User: What chemical problem does a nanobody face on this orphan protein from Pseudoalteromonas?

Reply: The site combines helices and loops, with hydrophobic side chains among charged and polar ones. A binder must cover the former while compensating the latter for the water they lose. All structures and binding outcomes here are computed predictions, not measurements.

User: Here is the target: MRILIVAAVIIAAYLGYQHFDNQTRQNAFNTLLETIDVQPINQFELKQSLNTQVEARCQAIGTDETNLEKMEECLNLIHTYQDECELQIFRLAPVEFDNGSEAIDYGKRYQKCVLSNQFAYLVDTKTI

And the starting nanobody, numbered sequentially like the target: EVQLVESGGGLVQAGGSLRLSCVASGITYDFLVMAWYRQPPGNERDWVATIAFEHTEYADSVKGRFTVSRDNAKNTLYLQMNSLEPEDTATYYCWDIIYDIWGQGTLVTVSS

Here is the predicted structure of the unmutated complex.
């Protein structure tokens, strides 16, 4: 009985950490987008933040919708298309982004590229 | 500004074939991530096929009968539809997923 209670507490803590971590990454990205006009970022930093954000959106399917199969399918799309989408979407992008609207436009196009048809609904039109 | 225009729809008997075209108007256009959707009469739009770079995917209902392809030199996306069934009757739309651009649609009617 004590061992089962300890295991249940450990599992619950791990699941809570995963949910909190996903929310924290999404919130950090939204904050980044709100401050670009004041605090410019380079193209590499934007790409890294976008990749973290699309992963968090896929992982939220597993925690929020409780659908692990759909979550894994979403993550597999990122793996499949990430390199080509980075290359094609950012082909003519500036080295440094100092305009929030421009960064949002590149971000939306990138995220729709990697998430393709099935998961394009995960791209928020207001924040990305 | 880019517009997508579908063509090639019409009336065909069951077992027949049609090739739909989706032509992009404008100066330069790359079909990076594109989809075909269809809307049967009185129903919601259904996914048919996706082409993303070198990869294609198909709905189970059309797999083996439909083939999506593109010719970027002609700014044209194709949907080859073989072994058509009455259930394939719908208005067919092409969609640029990245830029969220839809064509006007082309009607396909498959008679039994």
């Amino acid at each position: 009985m004590r061992i089962l209670i300890v295991a249940a507490v450990i599992i619950a803590a791990y699941l809570g950490y995963q949910h909190f971590d996903n929310q924290t990454r999404q919130n950090a990205f939204n904050t980044l987008l709100e401050t670009i006009d004041v605090q410019p970022i380079n193209q590499f930093e934007l790409k890294q933040s976008l990749n973290t954000q699309v992963e968090a959106r896929c992982q939220a399917i597993g925690t929020d919708e409780t659908n692990l199969e759909k979550m894994e399918e979403c993550l597999n799309l990122i793996h499949t298309y990430q390199d080509e989408c980075e290359l094609q979407i950012f082909r003519l992008a500036p080295v440094e982004f100092d305009n929030g609207s421009e960064a949002i436009d590149y971000g939306k196009r990138y995220q729709k590229c990697v998430l393709s048809n099935q998961f394009a609904y995960l791209v928020d039109t207001k924040t990305i | 500004e880019v517009q997508l225009v579908e063509s090639g729809g019409g009336l065909v008997q069951a077992g027949g074939s049609l090739r739909l075209s989706c032509v992009a108007s404008g100066i330069t256009y790359d079909f990076l991530v594109m989809a075909w959707y269809r809307q049967p009469p009185g129903n919601e739009r259904d996914w048919v096929a996706t082409i993303a770079f070198e990869h294609t995917e198909y709905a189970d209902s059309v797999k083996g009968r439909f083939t999506v392809s593109r010719d970027n030199a002609k700014n044209t996306l194709y949907l080859q539809m073989n072994s058509l069934e009455p259930e394939d009757t719908a208005t067919y739309y092409c969609w640029d997923i990245i830029y969220d651009i839809w064509g006007q649609g082309t009607l396909v009617t498959v008679s039994s």

Does changing the binder by D30E and D100L improve recognition?

Reply: No, predicted recognition worsens. D30 in CDR1 has no stable contact, while D100 in CDR3 grazes target K112. Leucine may forfeit an attraction to that lysine, but the mutant's placement is uncertain and neither change is tested alone.

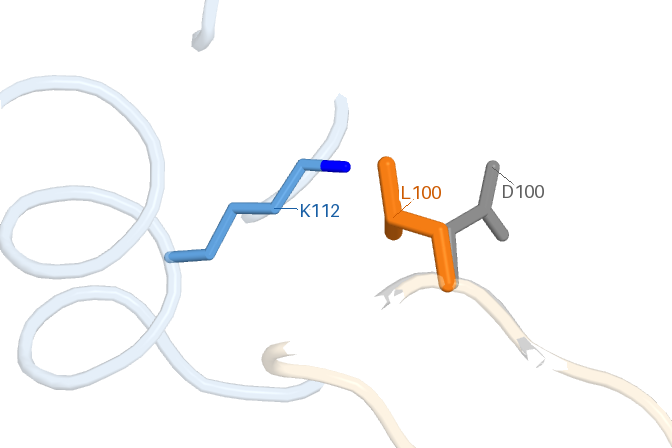
D100L overlaid on the earlier pose near K112, with the old side chain gray, the new one orange and target residues blue. These views use one predicted model apiece and draw its polar contacts as dashes; the text goes by what most predictions agree on, which may be fewer bonds.

User: Assuming F53L were built, would it beat the starting design?

Reply: Probably not; it is predicted to fall short. F53 in CDR2 lies against target Y81, E84, C85 and C113. Leucine may fill that space poorly, though the modelled complex is too uncertain to tell.

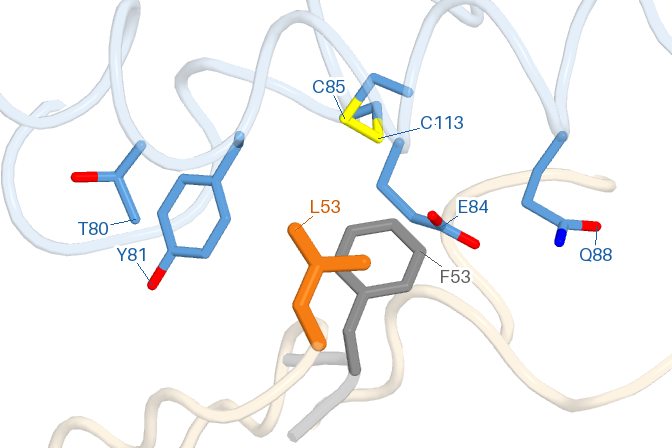
F53L with target Y81, E84, C85 and C113.

User: If F53L came with Y99R, would the binder lose grip?

Reply: Yes, its predicted grip loosens, with no clear pose. Y99 in CDR3 rests on target R109, so arginine could bring like charges together. However, F53L already does worse alone.

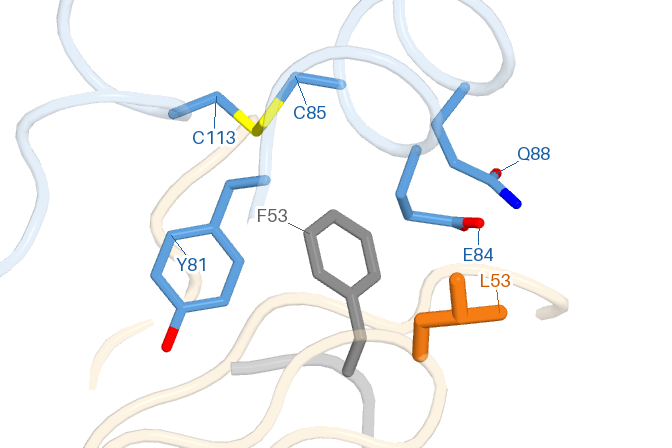
F53L among target Y81, E84, C85, Q88 and C113.

User: After L32I and A52S, does binding go down?

Reply: No, it is predicted to go up. In CDR1, L32 brushes target Q88, and I32 also lightly reaches I89 and C113. In CDR2, A52 touches target Y81, whereas serine's hydroxyl hydrogen-bonds to S116, a plausible source of the gain. Binder I98 also trades target I89 for K112. Credit cannot be divided, and both changes carry forward.

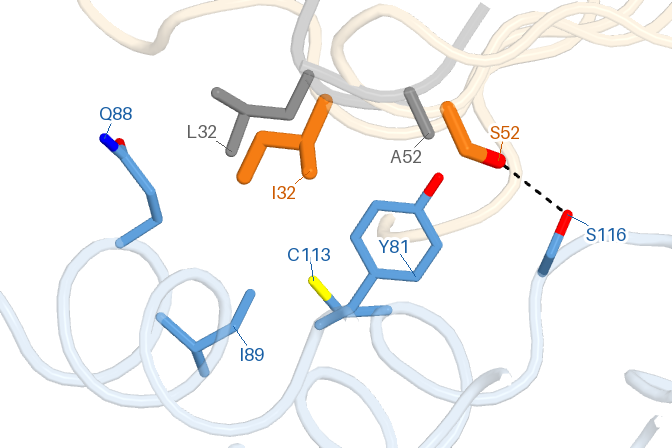
L32I and A52S with target Y81, Q88, I89, C113 and S116.

User: Do E57S and Y99F improve recognition?

Reply: No, modelled recognition is worse than for the best design so far, and the pose is unresolved. E57 in CDR2 skims target Q118, and Y99 leans on R109. Losing either the carboxylate or the hydroxyl might matter.

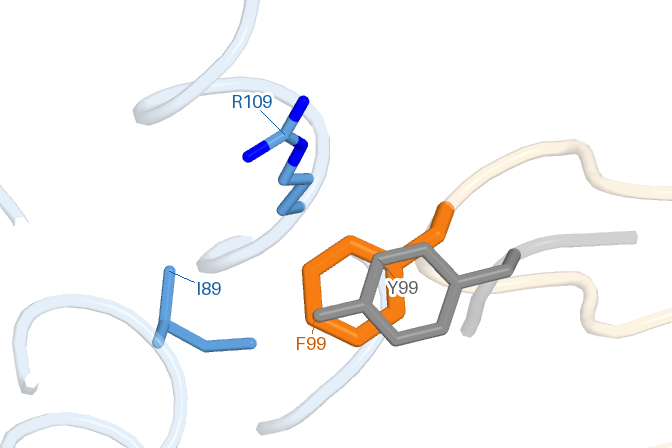
Y99F near target I89 and R109.

User: Would a mutant with V33K and H55M beat the best design so far?

Reply: Most likely, yes, by prediction. V33 in CDR1 sits against target S116. Lysine reaches further, touching C113 and hydrogen-bonding to the backbone of K112, C113 and L115. Carbonyls near a helix end often suit a positive amine. In CDR2, flexible M55 settles against target Y81, which H55 only grazes. Either change could help, and both stay.

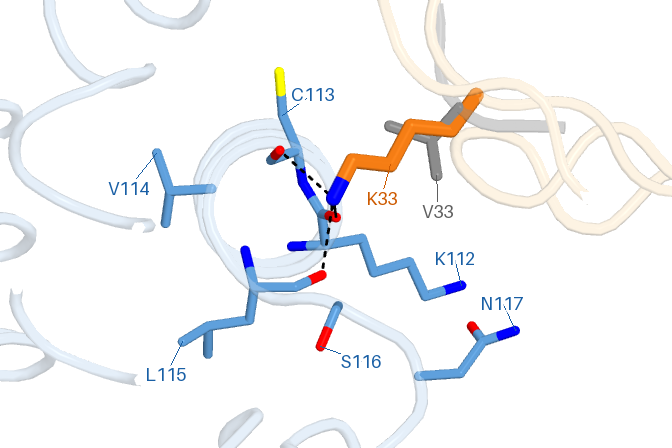
V33K beside the target stretch from K112 to N117.

User: Would I97L cost this design its grip?

Reply: Yes, the predicted grip loosens greatly. At this CDR3 position both side chains just brush target K112 and N117, so the contacts do not explain the drop.

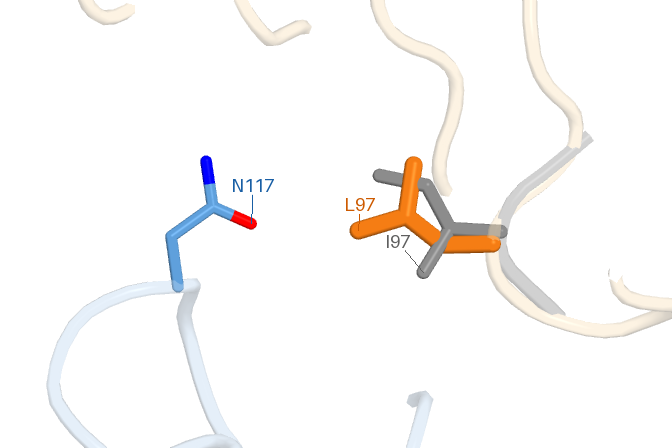
I97L near target N117.

User: With K33P and I97L together, does binding fall?

Reply: Yes, it is predicted to fall sharply, leaving no reliable pose. Proline cannot supply lysine's hydrogen bonds to the target backbone. But I97L alone is already costly here, so proline's share is unknown.

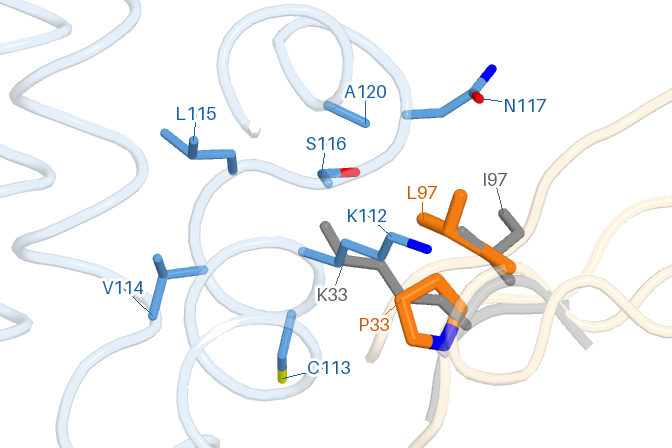
K33P and I97L with target K112 through N117 and A120.

User: Does I98V improve recognition?

Reply: No, computed recognition is far worse. I98 in CDR3 nestles against target R109, K112 and C113. Valine is one carbon shorter and probably cannot span that surface, although its placement is uncertain.

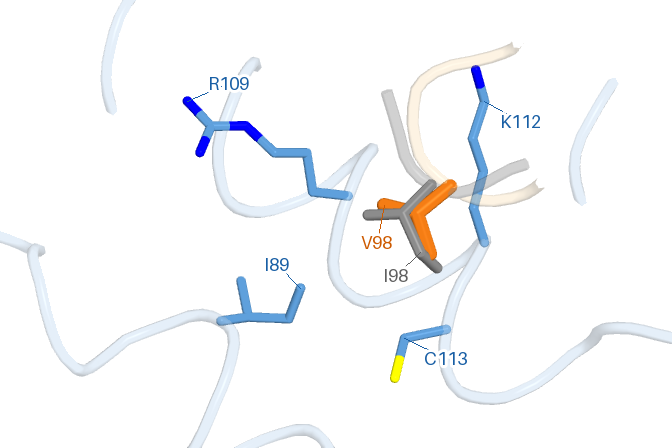
I98V with target I89, R109, K112 and C113.

User: If F53V were built, would it outdo the best design so far?

Reply: Yes, it is expected to, and it is kept. The ring's contacts with target Y81, C85 and C113 disappear as the pose shifts. V53 touches Q88, and its backbone hydrogen-bonds to E84. Binder I32 now meets target I89, while K33 gains Y81 and a hydrogen bond to S116 but loses its bond to L115. Since leucine does worse in the starting design, shrinking alone may not explain this; valine's compact, branched shape may suit the new seating.

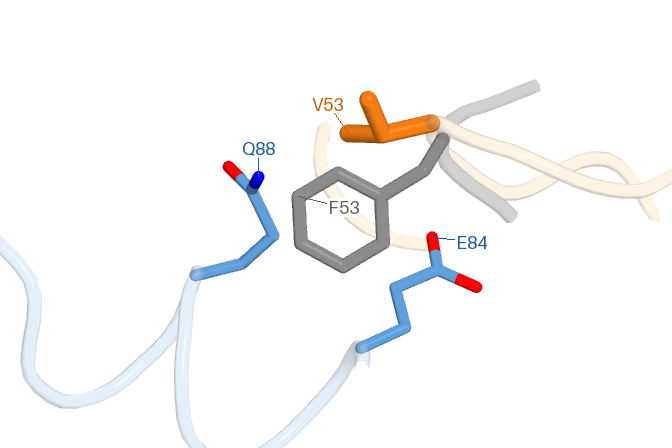
F53V near target E84 and Q88, with the old binder overlaid on the new pose.

User: Would E54R with M55H weaken the grip?

Reply: No, the predicted grip stays about the same, so neither is adopted. Arginine removes the like-charge pairing of CDR2's E54 with target E84, yet brings no evident gain. The backbone hydrogen bond to E84 survives, and H55 covers target T80 and Y81 as methionine does.

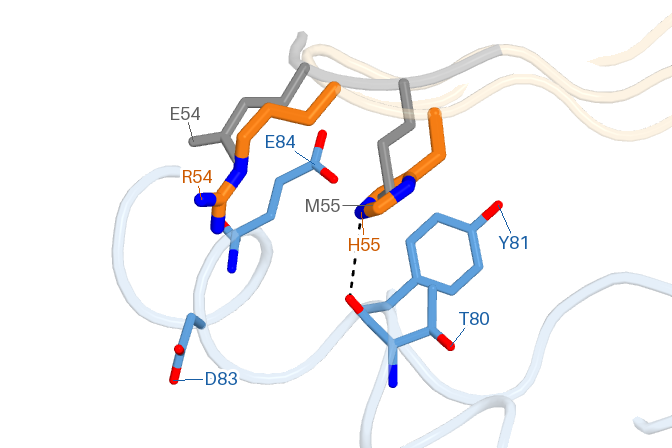
E54R and M55H with target T80, Y81, D83 and E84.

User: After K33M and I98Q, does binding go down?

Reply: Yes, steeply in the prediction, and the pose becomes doubtful. Methionine lacks the amine that bonds to target S116 and the C113 backbone. Glutamine puts a polar amide where isoleucine meets target I89, R109 and C113. Either could be responsible.

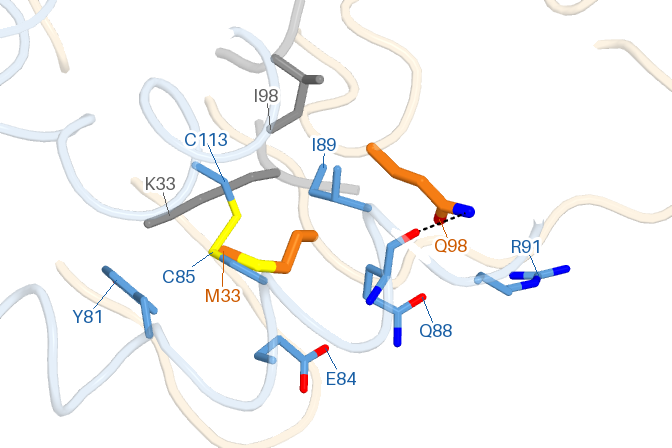
K33M and I98Q with target Y81, E84, Q88, I89 and C113.

User: Do D30Q and D100Y improve recognition?

Reply: No, predicted recognition is much worse, with no trustworthy placement. D30 now forms a salt bridge with target R91, and D100 lies at the edge of K112. Removing both negative charges plausibly costs attraction to these basic residues.

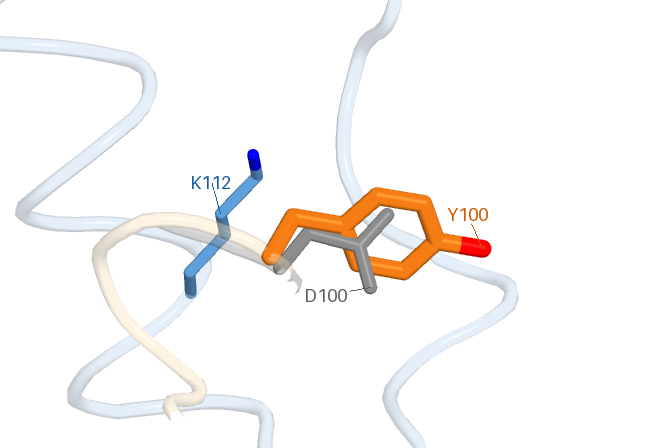
D100Y overlaid on the earlier pose beside target K112.

User: Would V53S with I97D beat the best design so far?

Reply: Probably not; it is expected to fall far short, and its pose is unsettled. V53 contacts target Q88, and I97 lies against K112 and S116. Both changes replace branched hydrocarbon with polar groups that may be costly to bury.

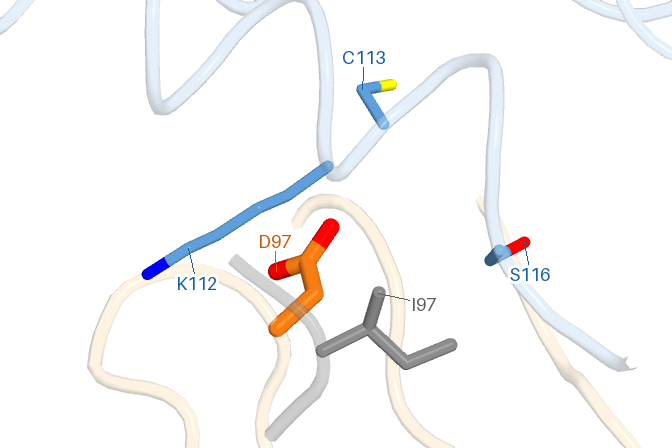
I97D overlaid on the earlier pose near target K112, C113 and S116.

User: If E57Y were made, would the grip loosen?

Reply: No, the modelled grip is about level, and E57 stays. Tyrosine keeps contact with target Y81 but loses glutamate's hydrogen bond to it. The pose shifts, bringing binder Y37, W47 and W95 onto target A120, Q118 and K112 respectively, while the D30 salt bridge and some CDR1 packing go. Gains and losses appear to cancel.

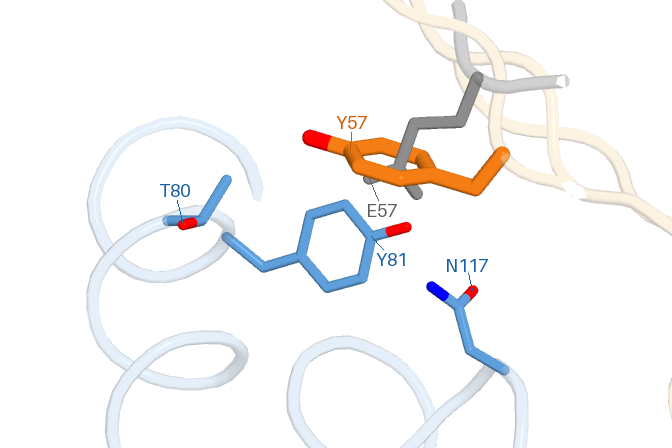
E57Y with target T80, Y81 and N117.

User: With I32F and S52I, does binding drop?

Reply: Yes, the predicted drop is large, with no dependable pose. I32 fits against target Q88 and I89, where a ring may be too bulky. S52 now hydrogen-bonds to target E84, which isoleucine's side chain cannot do. Their effects are not separated.

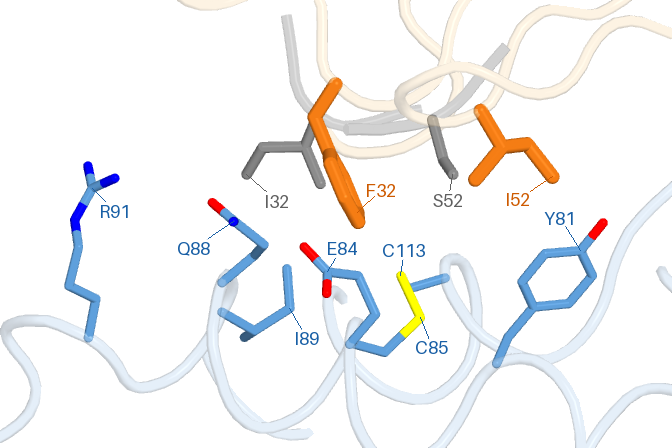
I32F and S52I with target Y81, E84, Q88 and I89.

User: Does I97L, made on the current design, improve recognition?

Reply: Yes, predicted recognition improves, and the change is kept. I97 presses on target K112 and S116, whereas leucine only skims them, along with I89, R109 and C113. The pose shifts: framework Y37 gains target N117 and A120, and W47 gains Q118, while the D30 salt bridge and some CDR1 packing are lost. Only F53V separates this from the earlier I97L mutant, so leucine's value apparently depends on how position 53 seats the binder.

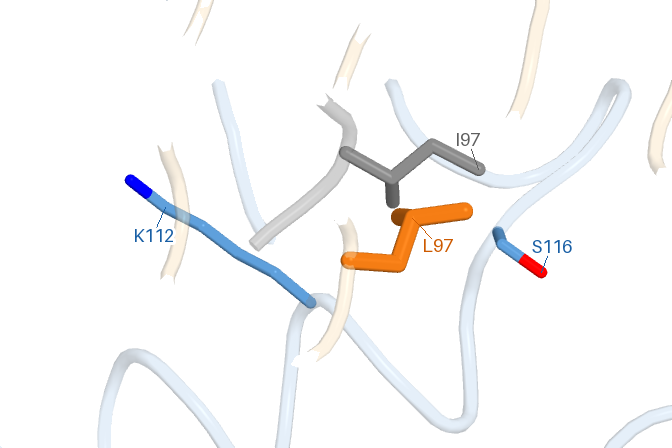
I97L near target K112 and S116.

User: Which design is best overall?

Reply: That last mutant, carrying L32I, V33K, A52S, F53V, H55M and I97L. It is predicted to bind far better than the start, with a confidently modelled interface.

Its sequence is: EVQLVESGGGLVQAGGSLRLSCVASGITYDFIKMAWYRQPPGNERDWVATISVEMTEYADSVKGRFTVSRDNAKNTLYLQMNSLEPEDTATYYCWDLIYDIWGQGTLVTVSS

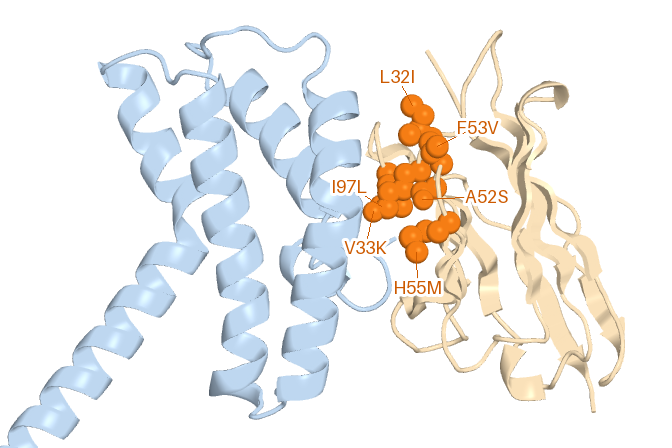
The final complex, with the target pale blue, the binder pale orange and the changed side chains as orange spheres.

User: What does this target want from a binder?

Reply: The predictions favor a long hydrogen-bond donor at binder position 33, where lysine reaches target S116 and the C113 backbone. They favor isoleucine at 32 and 98, both against target Q88, and an acid at 100 to pair with K112. Binder E57 hydrogen-bonds to target Y81 and N117, though tyrosine scores no worse in an earlier design, and M55 covers T80.

Binder Y37, W47 and T50 also hydrogen-bond to target N117, while W95 meets K112, and R45 and W102 meet the target's tail around T127. Most of these positions are never varied, so their preferences are untested.

Valine at 53 and leucine at 97 seem to work through seating rather than firm contacts. The predictions argue against leucine at 97 while 53 is phenylalanine, leucine at 53, and shortening I98. Less certainly, because the changes come in pairs, they disfavor removing K33's amine, losing the acids at 30 and 100, adding bulk at 32 and 52, and putting polar side chains at 53, 97 or 98.